# Shaping a nanobody against a deazaflavin-dependent oxidoreductase

The starting design is a 124-residue nanobody whose three binding loops (CDRs) rest mainly on strands of its target, a deazaflavin-dependent oxidoreductase of the nitroreductase family from Thermosporothrix.

Target: MTLAKQRPRGLTRLLAKLPLLLYRVGLGWLLGKLFVQITHRGRKSGRIRQTVLEVLRYDRRTHEVVVVSGWQGRTDWYRNIQREPALWVTIGRISYRPAQELLSPEETYAVVREVLRRRPREAKALGAVLGIDFTAPDAEAQVTRLFRGVRFWPAYLSRQDDK

Starting nanobody: QVKLEESGGGLVQAGGSLRLSCAASERIPSSNAMAWFRQAPGAEREFVAVINWNIGIPYYADSVKGRFTISRDNAKVTVYLQMNNLKREDTAVYFCAVSKNGGDLQDAEDYDYWGQGTQVTVSS

Numbering is sequential along each chain, with no antibody scheme. CDR1 meets target Q37 and the loop at G92 and R93. CDR2 gathers N52, I55, I57 and Y59 around target W88, while CDR3 runs along the target strand from R47 to Q50, making backbone hydrogen bonds. All structures and binding effects here are computed, and only experiments could confirm them.

Each round mutates the reference, meaning the best design so far.

## Round 1

Q: What happens with I55->L in CDR2 and L105->W in CDR3?

A: The pair is predicted to be highly damaging and is dropped. In the reference, I55 rests on target W88 and S95, while L105 fits among I48, Q50 and W88 and bonds to I48 through the backbone. The variant has no reliable pose. Tryptophan may be too bulky, but neither mutation is tested alone.

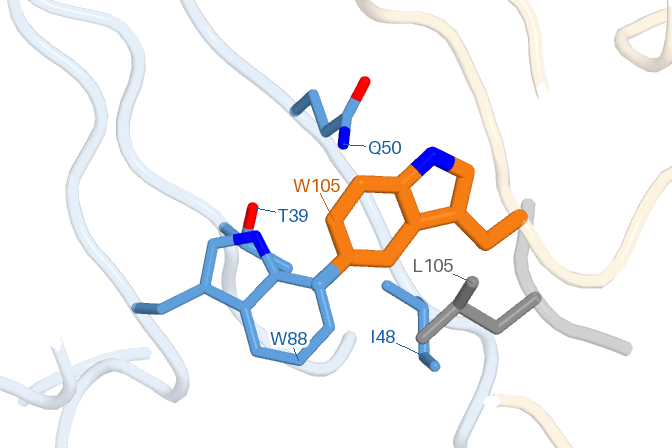
L105->W beside target I48, Q50 and W88, with the old side chain gray, the new one orange and target residues blue. Dashes in these pictures mark polar contacts in a single prediction; the discussion ignores those that don't recur across predictions.

## Round 2

Q: How does D107->P in CDR3 fare?

A: It underperforms badly in silico. D107 only grazes target R47, so direct contact hardly explains why the variant cannot be placed with confidence. Proline may distort the neighboring stretch of CDR3, or the negative charge may matter.

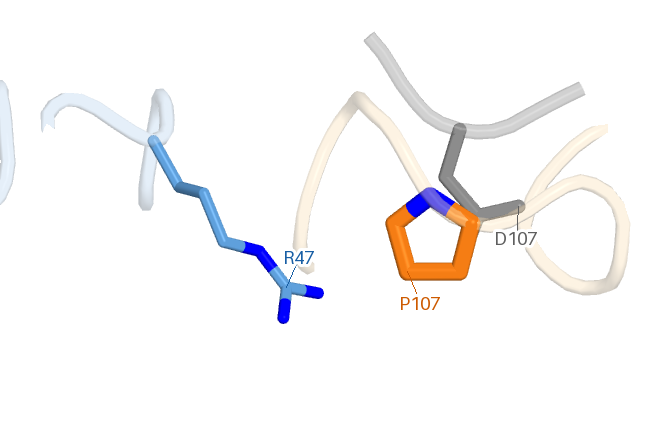
D107->P beside target R47.

## Round 3

Q: What follows from N54->P in CDR2 with Q106->D in CDR3?

A: A much weaker binder is expected, so the starting design remains the reference. N54 hydrogen-bonds to target S95 and the R93 backbone, and Q106 lies against target R47, bonding through its own backbone. The variant's placement is uncertain. Proline cannot reproduce asparagine's side-chain bonds, and aspartate is shorter than glutamine, so either could contribute.

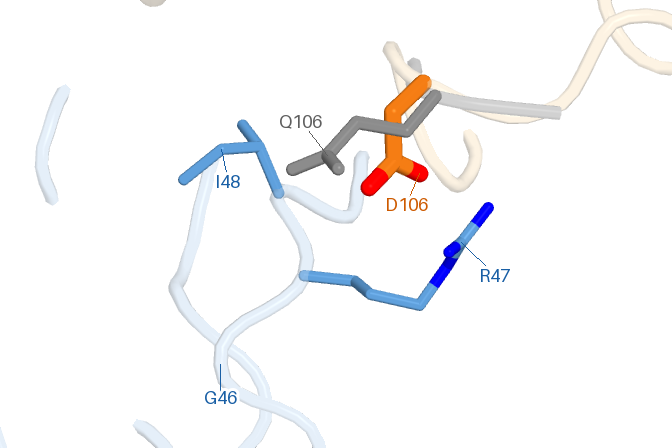
Q106->D overlaid on the earlier pose, near target G46, R47 and I48.

## Round 4

Q: What do N32->T in CDR1 and N101->P in CDR3 do?

A: Together they outperform the reference in silico, and both are carried forward. Position 32 has no steady target contact before or after. Position 101 trades a hydrogen bond to target Q37 for packing against Y23, a helix residue whose aromatic ring suits proline. Binder G102 now bonds to Q37 through its backbone, and I57 reaches target R97. Proline may set a useful loop shape, though the credit belongs to the pair.

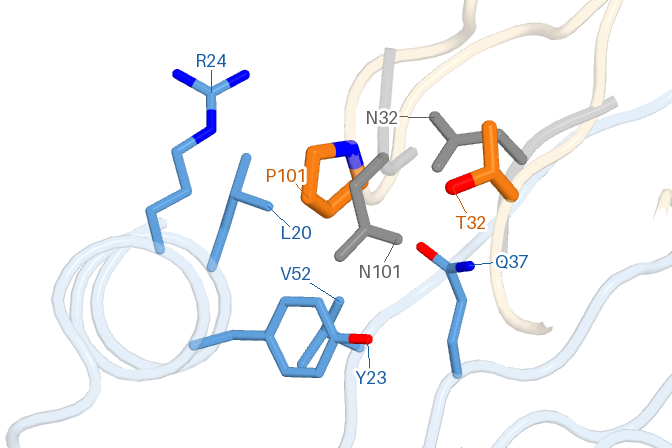
N101->P and N32->T, with target L20, Y23, R24 and Q37.

## Round 5

Q: How does P101->D in CDR3 compare?

A: It is predicted to destabilize the complex severely, leaving no dependable pose. A charged group replaces the ring that sits against target Y23, probably costing both nonpolar packing and backbone restraint. P101 stays.

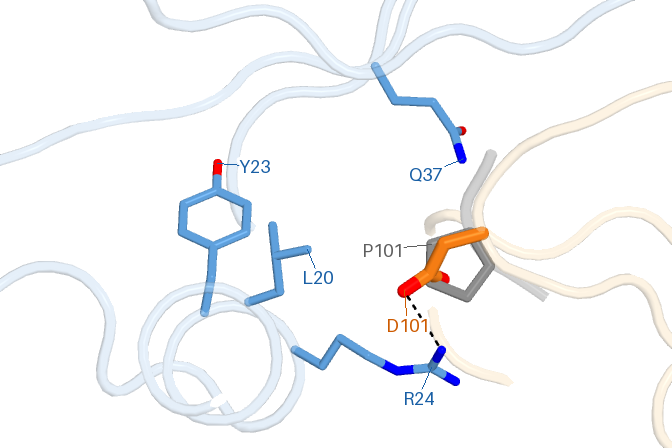
P101->D near target L20, Y23, R24 and Q37.

## Round 6

Q: What is the effect of Y59->S in CDR2?

A: The variant is far inferior by the score. Y59 covers target L87 and W88, a hydrophobic patch that small, polar serine is unlikely to reach. No trustworthy pose emerges to check this.

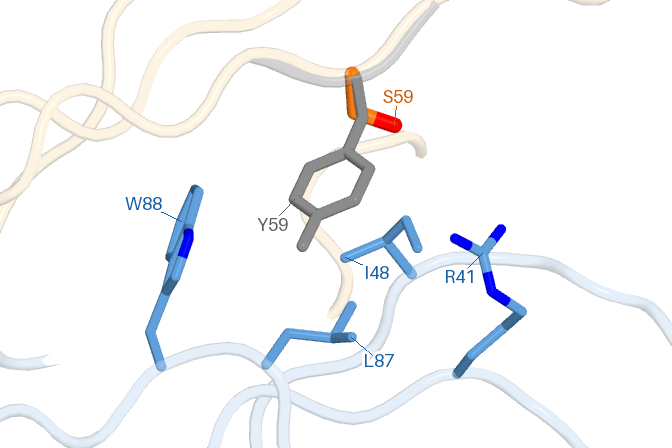
Y59->S overlaid on the earlier pose, near target I48, L87 and W88.

## Round 7

Q: What about S31->A in CDR1 with G103->K in CDR3?

A: This pair underperforms by a wide margin in silico. S31 only brushes target Q37, T90 and G92, whereas G103 pairs its backbone with that of target Q50. The variant's contacts are uncertain. Lysine may crowd this close approach, although alanine could share the blame.

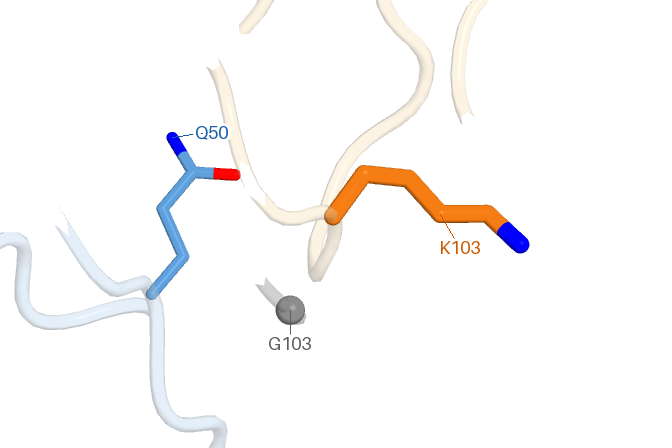
G103->K beside target Q50.

## Round 8

Q: How do I57->V in CDR2 and D107->Y in CDR3 fare?

A: They are predicted to be very damaging. Valine trims a side chain that touches target W88 and R97, while tyrosine puts a large neutral ring in place of a negative charge near target R47. There is no reliable pose, and the two effects cannot be separated.

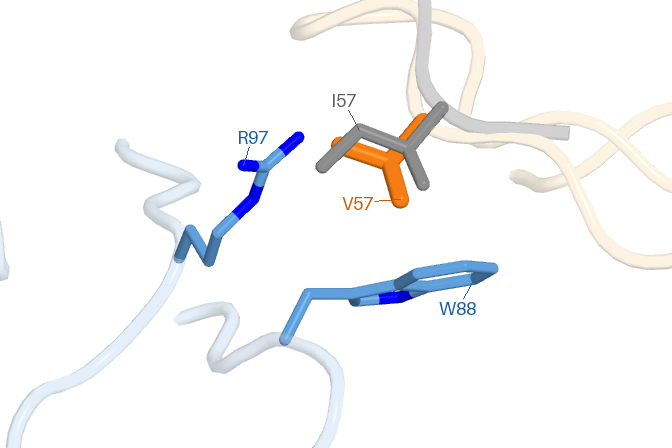
I57->V beside target W88 and R97.

## Round 9

Q: What does Q106->R in CDR3 do?

A: The result is expected to be a far weaker binder. Q106 leans on target R47 and hydrogen-bonds to it and to the I48 backbone. The variant finds no convincing placement, perhaps because arginine brings positive charge toward target R41 and R47. Charge may be only part of the story, since aspartate here belongs to the losing pair in round 3.

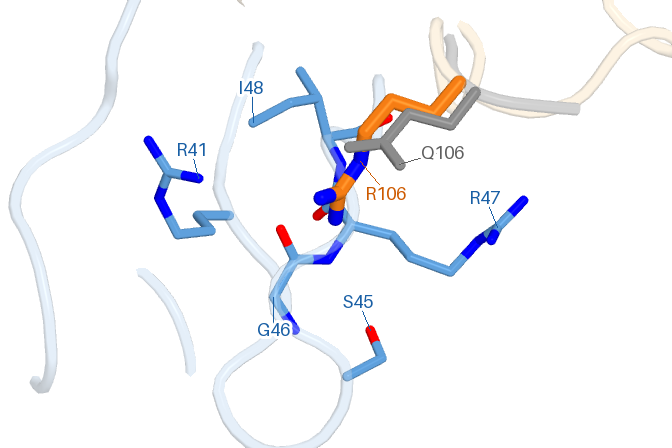
Q106->R overlaid on the earlier pose, near target R41, R47 and I48.

## Round 10

Q: What comes of I55->D in CDR2?

A: It is inferior by the score, so the round 4 design remains the reference. I55 packs against target W88, S95 and Y96, but aspartate only skims S95, Y96 and R97. Nonpolar contact seems to count for more here than a negative charge near arginine.

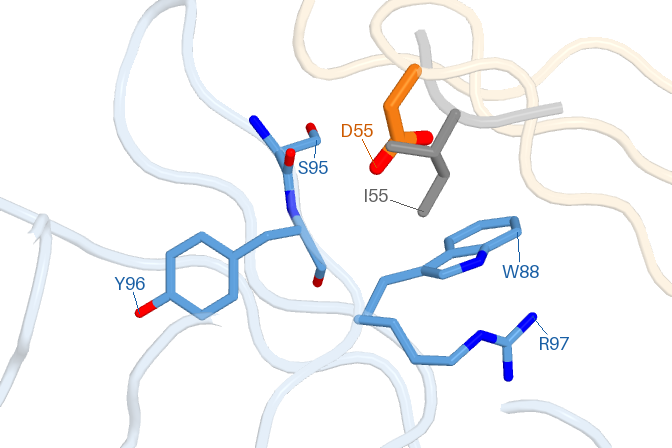
I55->D near target W88, S95, Y96 and R97.

## Round 11

Q: And N54->E, one position earlier in CDR2?

A: This mutation is predicted to be advantageous and joins the reference. Both side chains rest on target S95, while binder K100 and G102 gain backbone hydrogen bonds to target Q50. Glutamate may suit the positive charge of nearby target R93, but no salt bridge appears, and the local contacts do not explain the gain.

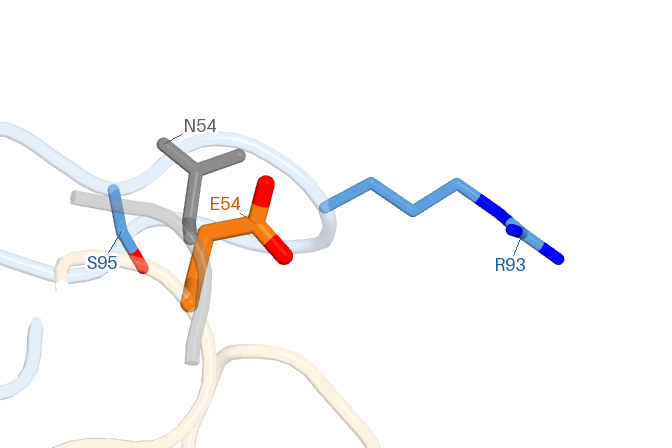
N54->E beside target R93 and S95.

## Round 12

Q: How does D104->Q in CDR3 compare?

A: It is predicted to destabilize the complex greatly. D104 lies against target R47 and R49 and forms a salt bridge with R47. Neutral glutamine cannot keep that charge pairing, a likely reason why the variant has no dependable pose.

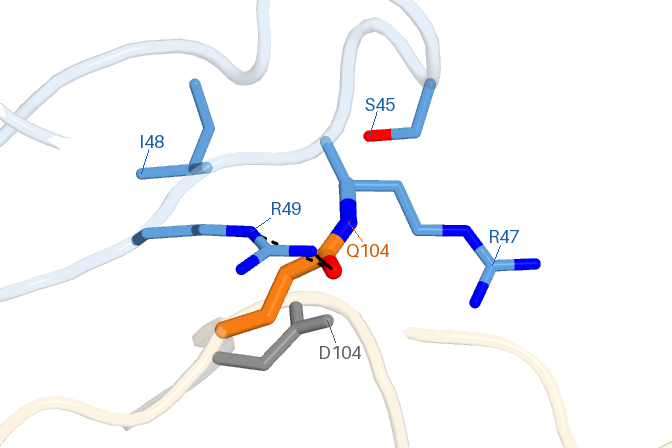
D104->Q near target R47, I48 and R49.

## Round 13

Q: What happens with S99->A and G103->L, both in CDR3?

A: The pair heavily underperforms in silico. S99 makes only glancing contact with target Q50, while G103 bonds to its backbone. The variant cannot be placed reliably. As in round 7, position 103 may need glycine's small size or flexibility, though neither round isolates it.

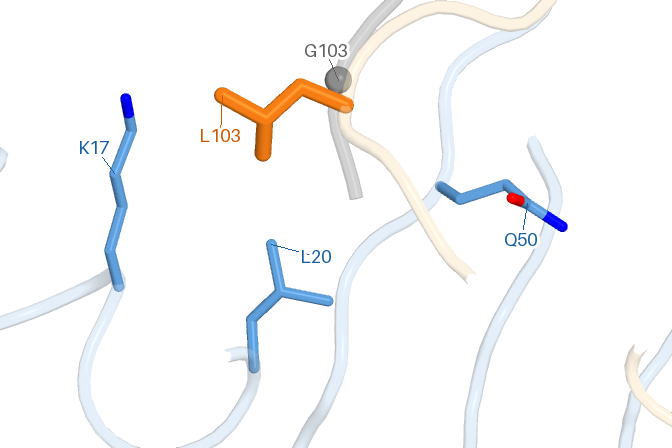
G103->L near target K17, L20 and Q50.

## Round 14

Q: What do P58->A in CDR2 and A108->P in CDR3 do?

A: The variant is superior by the score and becomes the reference. Neither position steadily touches the target before or after, and binder G102 loses its bond to target Q50, so contacts do not explain the result. Removing one proline and adding another may change the shapes the loops prefer.

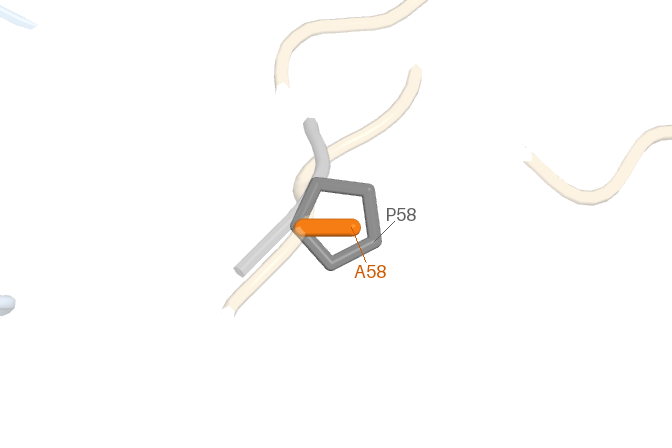
P58->A, with no target residue close enough to draw.

## Round 15

Q: What if E54->N and P101->N restore two starting residues?

A: A weaker binder is expected, and the reference stands. Position 54 stays against target S95. N101 gives up target Y23 for L20 and R24 and hydrogen-bonds to Q37. Meanwhile binder G102 loses its bond to Q37, and binder S30 loses those to target R93 and S95. This agrees with rounds 4 and 11, without showing which reversal costs more.

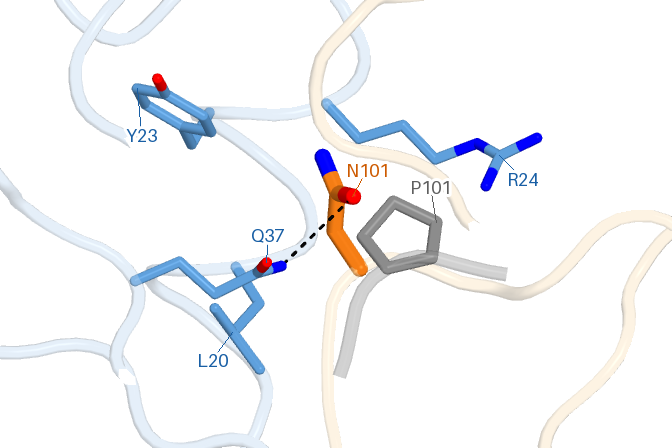
P101->N near target L20, Y23, R24 and Q37.

## Round 16

Q: What if P101->N is paired with P108->A in CDR3 instead?

A: This combination is far inferior by the score. N101 leaves target Y23 and only grazes L20 and R24. Binder S31 and G102 lose their backbone bonds to target Q37, although E54 gains a bond to the target S95 backbone. Position 108 still has no steady contact, so any effect there is probably indirect.

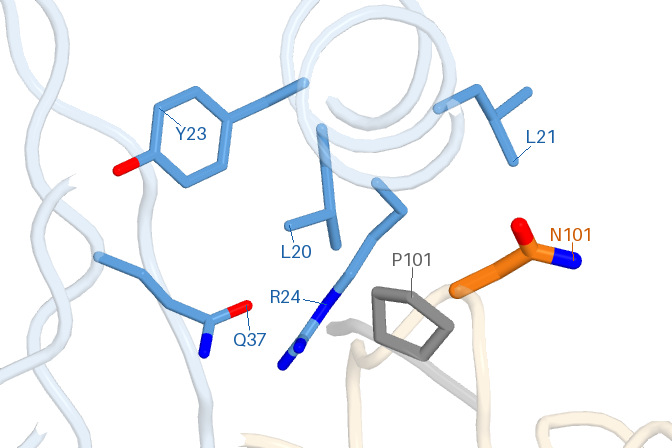
P101->N near target L20, L21, Y23, R24 and Q37.

## Round 17

Q: What is the effect of D104->K in CDR3?

A: It is predicted to be severely damaging. In this reference, D104 forms salt bridges with both target R47 and R49, which would probably repel lysine. No credible pose emerges. Together with round 12, this suggests that the site needs a negative charge.

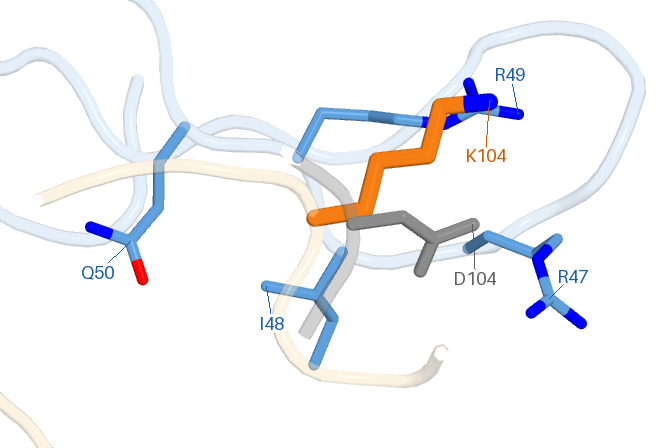
D104->K overlaid on the earlier pose, near target R47, R49 and Q50.

## The resulting design

The best design overall comes from round 14 and carries N32->T, N54->E, P58->A, N101->P and A108->P. It far outperforms the start in silico, and its interface is predicted with moderate confidence.

Final nanobody: QVKLEESGGGLVQAGGSLRLSCAASERIPSSTAMAWFRQAPGAEREFVAVINWEIGIAYYADSVKGRFTISRDNAKVTVYLQMNNLKREDTAVYFCAVSKPGGDLQDPEDYDYWGQGTQVTVSS

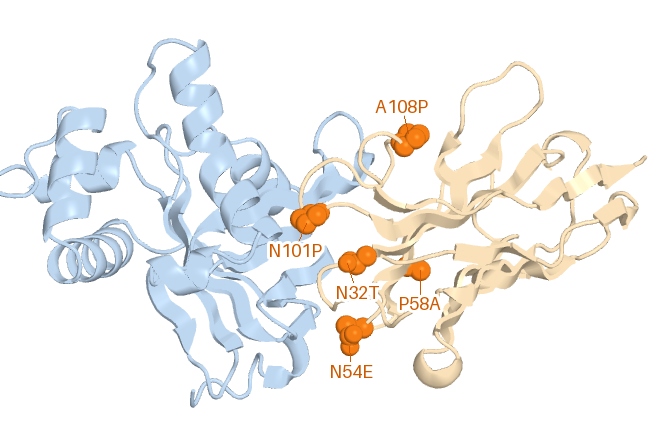
The final complex, with the target pale blue, the binder pale orange and side chains that differ from the start as orange spheres.

## What this target wants

The predictions favor hydrophobic cover around target W88, supplied by binder I55, I57, Y59 and L105. Along the target strand from R47 to Q50, they favor glycine at binder position 103, aspartate at 104 and glutamine at 106. Glutamate is preferred to asparagine at 54, and proline suits 101, facing target Y23. Binder T32, A58 and P108 lack steady contacts and are supported only as members of pairs.

The same predictions argue against small polar or acidic residues at 55 and 59, losing the negative charge at 104, aspartate at 101, arginine at 106 and proline at 107. Extra bulk at 103 or 105 also looks unfavorable, though that evidence comes only from paired mutations.